Engineer: The target is an acylphosphatase from Pseudomonadota: MTTHTDTCRRFIVTGRVQGVWYRASTQDQAQSLGLRGQVRNCPDGRVEVIACGAPEALKALEAWLWDGPAEARVRSVDSSPADDPSHPDFVIA

The starting binder is a nanobody: QVQLQESGGGLVQAGGSLRLSCAASGSISSNFRVTWYRQAPGKQREWVATMLRRRGDIYASSVEGRFTLSRDNAKNTVYLQMNSLKPEDTAVYYCNLYDDPSMYWGQGTQVTVSS

Where do they meet?

Analyst: On a helical surface of the target that includes S32, L33, E56, K59, A60, A63, W64 and D67, and on the adjoining loop from G68 to R73. Nanobody numbering is sequential along the chain. All structures and binding effects here are computed, and none is measured.

Engineer: The starting design is our baseline. What do R54S, Y98F and M103N do together?

Analyst: The modelled interaction gets much weaker. In CDR2, S54 still hydrogen bonds to target D67, but in CDR3, F98 lacks the hydroxyl that bonded to target S25. N103 only grazes target D28, whereas methionine rested against D28 and S32. These CDR3 losses may contribute, though no substitution is isolated.

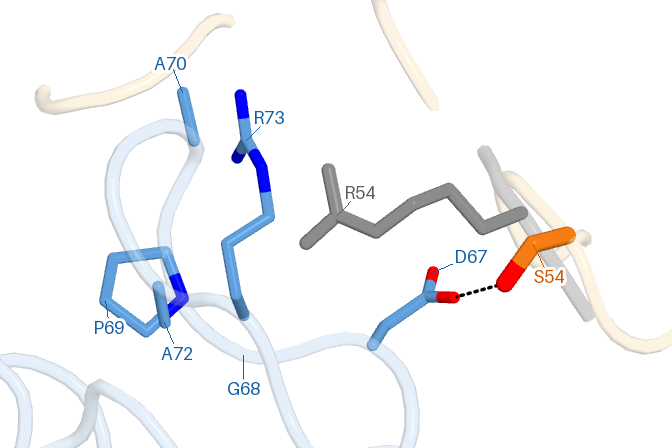
R54S near target D67 and R73, with the old side chain gray, the new one orange and target residues blue. The close-ups each come from a single predicted structure, whose polar contacts are dashed; only those that persist from model to model count as bonds in the text.

Engineer: How about L52G, R55S and Y98H?

Analyst: The predicted effect is strongly negative, and no reliable binding arrangement emerges. In the baseline's CDR2, L52 lies against target A63, W64 and D67, and R55 against W66 and D67. Shrinking both removes contact surface, while histidine may not reproduce Y98's bond to target S25.

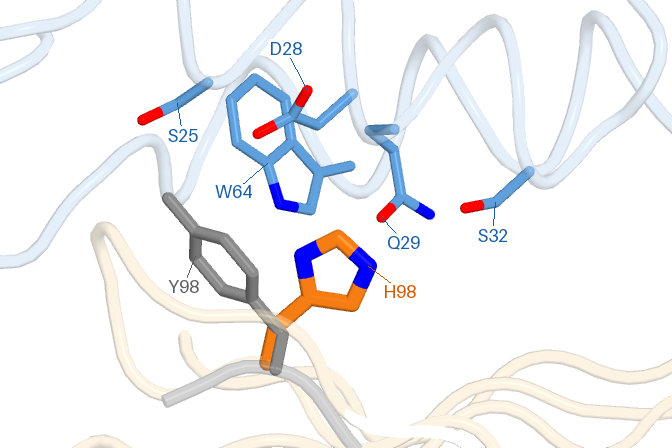
Y98H beside target S25, D28 and Q29.

Engineer: And N31L, L52N and R54K?

Analyst: The modelled interaction is essentially unchanged. In CDR1, L31 loses a marginal touch on target A70. N52 keeps only target A63 of leucine's partners, but K54 lies against target W66 and bonds to the backbone of W66 and V74. Gains and losses may cancel, and the baseline stays.

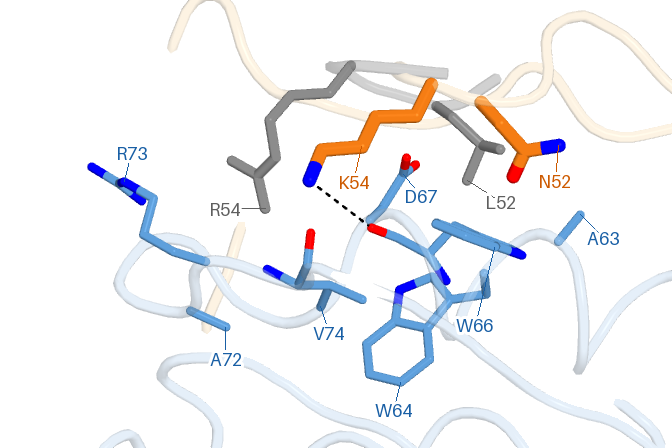
R54K and L52N among target A63, W66, D67 and V74.

Engineer: What happens with R53K, N96L and D100N?

Analyst: This variant has a large negative predicted effect, and its placement is uncertain. Baseline R53 bonds to target D67 through its backbone, N96 hardly reaches target S32, and D100 bonds to the backbone of target A70. Lysine and asparagine could in principle keep those bonds, so the contacts leave the result unexplained.

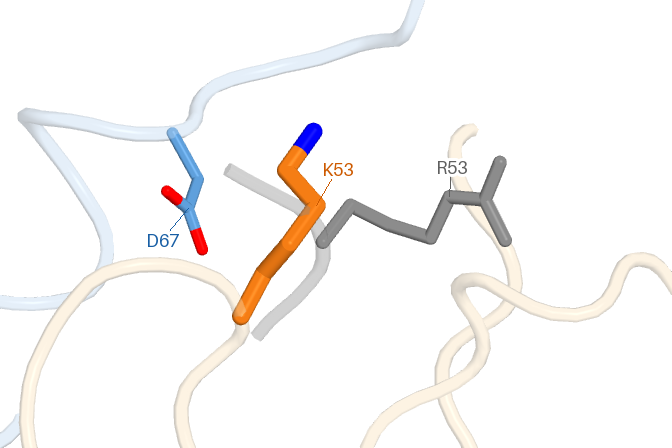
R53K next to target D67.

Engineer: Suppose we combine L52F, I58F and Y98H.

Analyst: The modelled interaction becomes far weaker, with no dependable pose. Binder L52 and I58 both meet the target helix around A63, with I58 also touching A60. Two aromatic rings may crowd that surface, though the change at 98 could also be responsible.

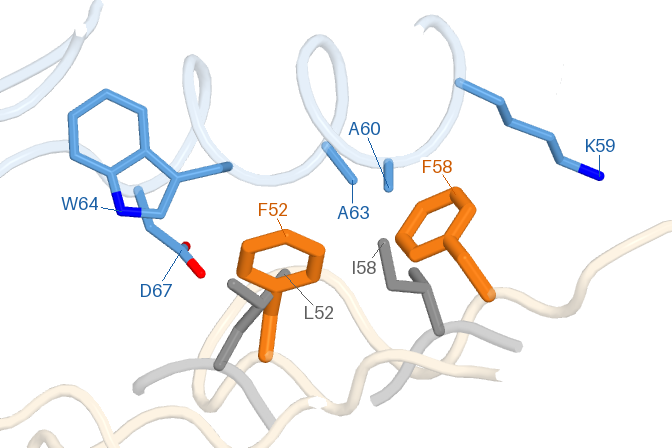
L52F and I58F facing target A60, A63 and W64.

Engineer: What about R33I, P101V and M103N?

Analyst: The predicted effect is positive. In CDR1, R33 gives up a salt bridge to target D67 and a bond to the G68 backbone, and isoleucine instead settles against target W64, a suitable partner for a nonpolar side chain. N103 hydrogen bonds to target S32, while V101, like proline, only brushes target D28. Binder Y98 gains a bond to D28, and R54 one to the G68 backbone. All three substitutions enter the new baseline, with the credit shared.

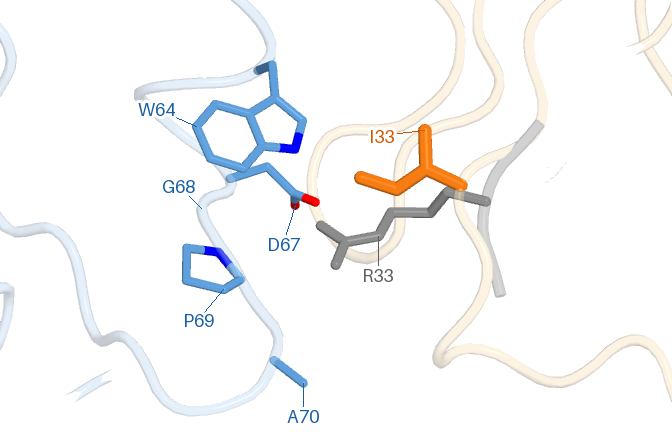
R33I near target W64, D67 and G68.

Engineer: From there, how do I33R, Y98Q and D100H fare?

Analyst: The modelled interaction weakens sharply. R33 touches target W64 and bonds to the G68 backbone, without recovering its salt bridge. Q98 keeps the bond to target D28 but loses the ring's packing along S25, D28 and Q29. H100 leaves target P69 and A70 for W21, and binder N103 loses its bond to target S32. A looser CDR3 fit is one plausible cause.

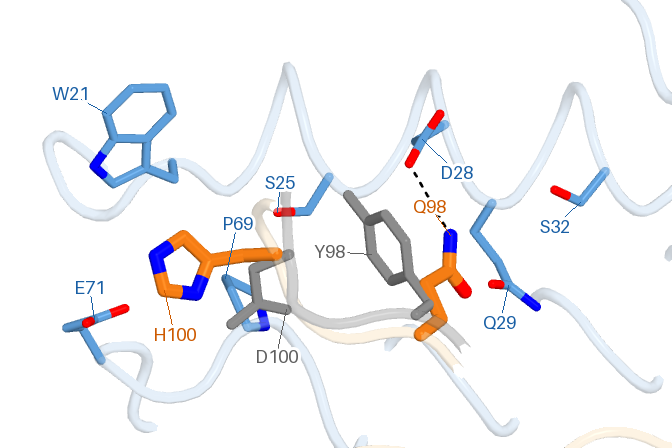
Y98Q and D100H with target W21, S25, D28 and P69.

Engineer: What follows from R53I, I58T and Y98E?

Analyst: A strongly negative predicted effect, with the binder's position unresolved. Baseline R53 bonds to the target G68 backbone and touches A70, and isoleucine has no side-chain donor for that bond. T58 brings a polar group toward two target alanines, and E98 could repel target D28.

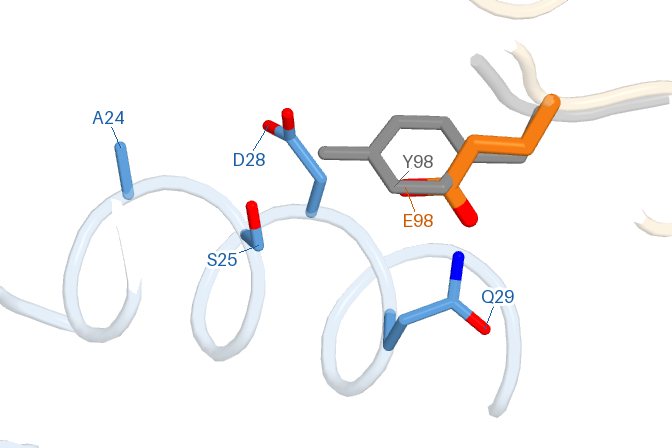
Y98E near target D28 and Q29, overlaid on the earlier design's pose.

Engineer: And R55V, I58L and D100L?

Analyst: Here the modelled interaction is much weaker, and no trustworthy complex forms. Valine shortens R55's reach toward target W66, and leucine alters the branching against target A60 and A63. L100 cannot make aspartate's side-chain bond to the target A70 backbone, and its bulk may suit that loop poorly.

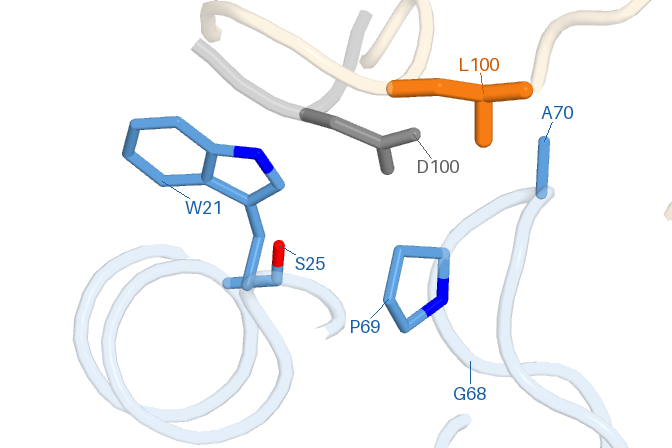
D100L beside target P69 and A70.

Engineer: How does the variant with I33F, R53Y and I58L compare?

Analyst: Its predicted effect is heavily negative, and its docking is unreliable. Rings replace I33, against target W64, and R53, against target G68 and A70, so crowding is possible. The reshaped side chain at 58 cannot be excluded either.

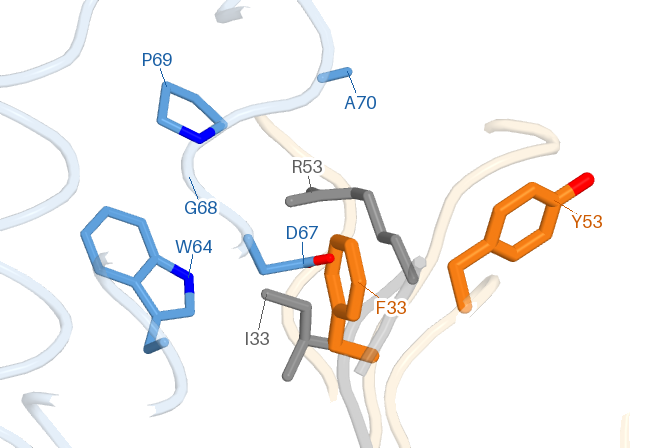
R53Y and I33F near target W64, G68 and A70, placed on the earlier design's pose.

Engineer: What do L52P, R53G and Y98Q give?

Analyst: A far weaker modelled interaction, without a settled pose. Proline beside glycine could reshape the CDR2 backbone where it bonds to target D67. The variant also removes R53's reach to the target loop and Y98's ring against the S25 helix.

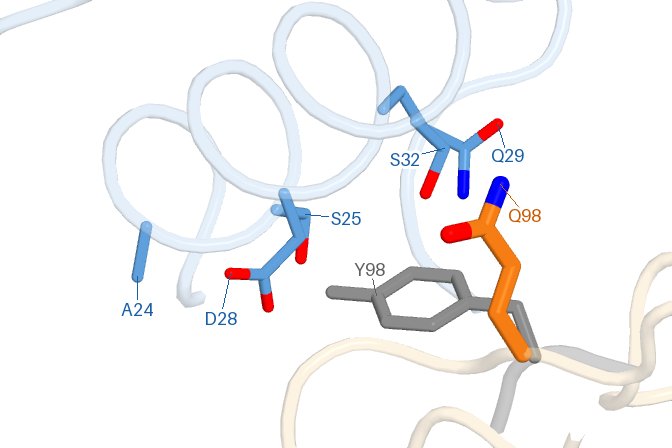
Y98Q near target S25, D28 and Q29, superimposed on the earlier design's pose.

Engineer: Take L52V, R54W and R55Q.

Analyst: The predicted effect is negative by a wide margin, and the complex is poorly defined. Baseline R54, although near the like charge of target R73, forms a salt bridge with D67 and bonds to the backbone of D67, G68 and P69. Tryptophan is unlikely to reproduce that network, and the shorter V52 and Q55 may reach target W64 and W66 less well.

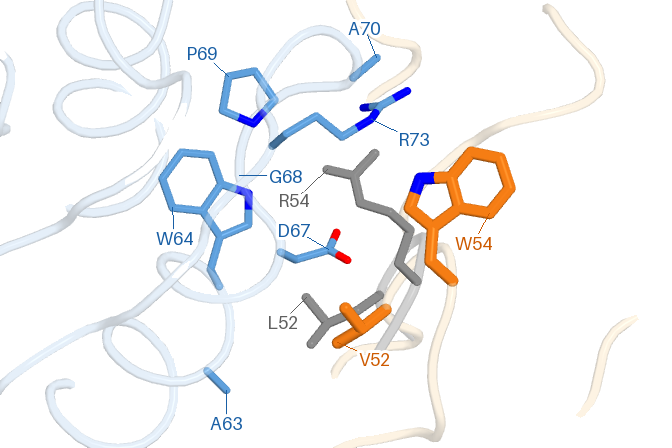
R54W and L52V around target W64, D67 and R73, set onto the earlier design's pose.

Engineer: What about S30N, R55G and Y98F?

Analyst: The modelled interaction gets much weaker, leaving no credible arrangement. Binder S30 has no consistent contact to lose. G55 removes the side chain lying against target W66 and D67, and F98 cannot keep the bond to target D28. Which change matters is unclear.

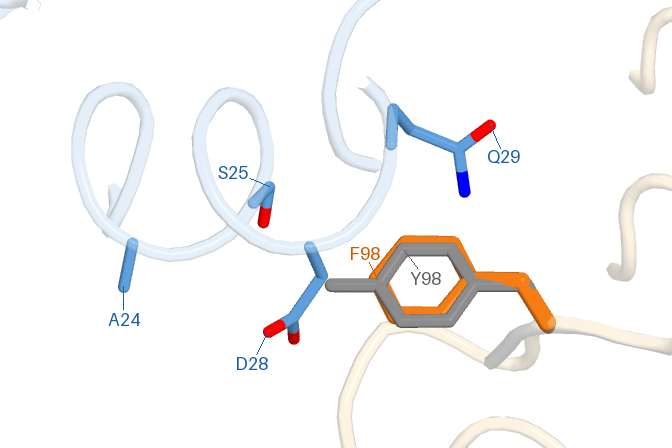
Y98F facing target S25, D28 and Q29.

Engineer: And I33W, R53Y and R54H?

Analyst: The predicted effect is strongly negative. W33 actually broadens its contact, covering target W64, D67, G68 and P69 and bonding to D67. Y53 and H54 still bond to D67, but the arginines' bonds to the target backbone and R54's salt bridge disappear. Extra packing seems not to replace that polar network.

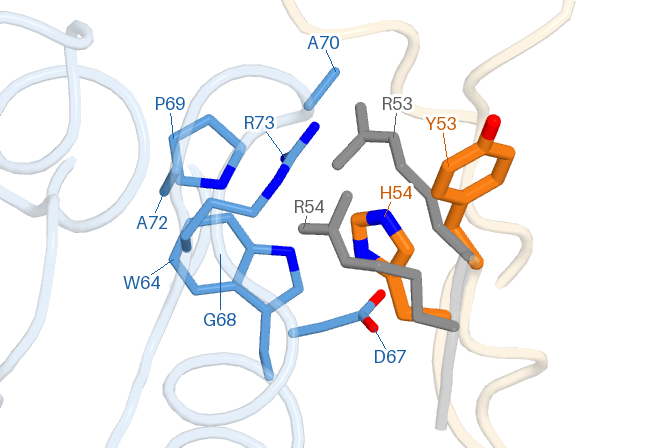
R54H and R53Y along target D67, G68 and P69.

Engineer: How do R55G, D100G and S102R come out?

Analyst: The predicted effect is about neutral. G55 loses target W66 and D67, and R102, like serine, finds no steady partner. G100 bonds to target A70 backbone to backbone, while binder R53 gains a bond to the D67 backbone as R54 loses one. The side chains at 55 and 100 appear dispensable in this combination, but the baseline stays.

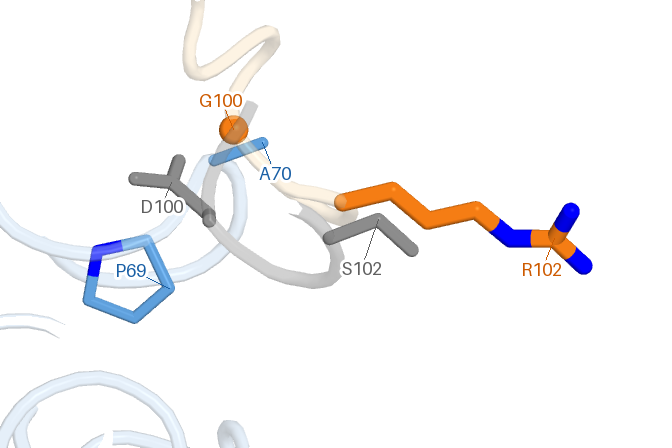
D100G and S102R with target P69 and A70, the old binder overlaid on the new pose.

Engineer: What do I58V, Y98F and D100G do?

Analyst: The modelled interaction gets stronger. V58 keeps target A63 and lets go of A60. F98 leaves the S25 helix for target W64 and P69, nonpolar partners that suit a ring without a hydroxyl, and G100 makes the backbone bond with target A70. Y98F also appears in two variants predicted to be much weaker, and D100G in a neutral one, so context seems to matter: glycine may let CDR3 shift to seat the ring. All three substitutions are carried forward.

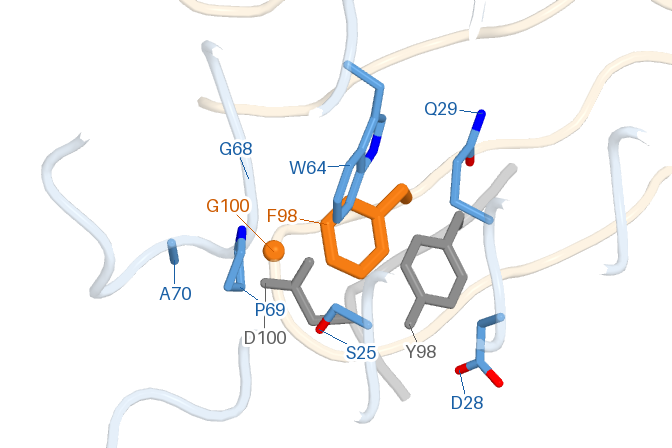
Y98F and D100G with target W64, P69 and A70.

Engineer: Which design is best overall?

Analyst: That variant, which carries R33I, I58V, Y98F, D100G, P101V and M103N relative to the start. Its predicted interaction is stronger than the starting design's, and its interface is modelled with confidence.

Its sequence is: QVQLQESGGGLVQAGGSLRLSCAASGSISSNFIVTWYRQAPGKQREWVATMLRRRGDVYASSVEGRFTLSRDNAKNTVYLQMNSLKPEDTAVYYCNLFDGVSNYWGQGTQVTVSS

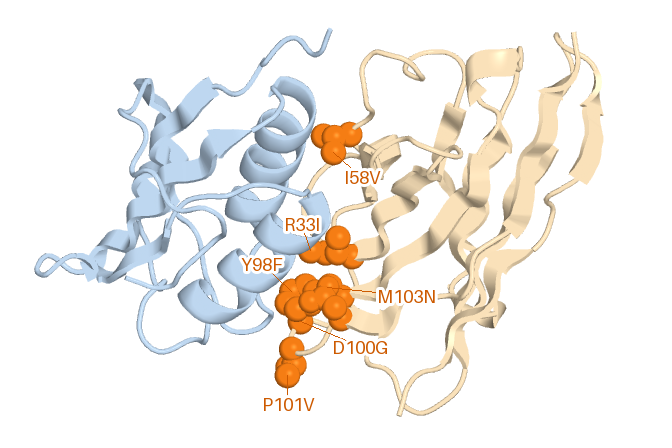
The final complex, with the target pale blue, the binder pale orange and side chains that differ from the start as orange spheres.

Engineer: So what does this target want from a binder?

Analyst: The predictions favor nonpolar contact around target W64, supplied by binder I33 and F98, with F98 also touching P69 and glycine at 100 bonding to the A70 backbone. Against target A63 they favor modest aliphatic side chains, L52 and V58. Target D67 and the following loop suit hydrogen bond donors, here binder R53 and R54, although lysine at 54 is tolerated in one combination.

The framework supplies the rest. Aromatic Y37, W47 and W105 cover target S32 and L33, with W47 extending to E56, K59 and A60. Binder R45 bonds to the target S32 backbone and S61 to E56, while the backbone of Y59 in CDR2 bonds to K59. These positions are never varied, so their importance is inferred from contacts alone.

The predictions disfavor variants that replace R53, put rings at 52, 54 or 58, place histidine, glutamine or glutamate at 98, or add bulk at 100. Since substitutions always come in groups, these warnings apply to the combinations and do not establish the effect of any single change.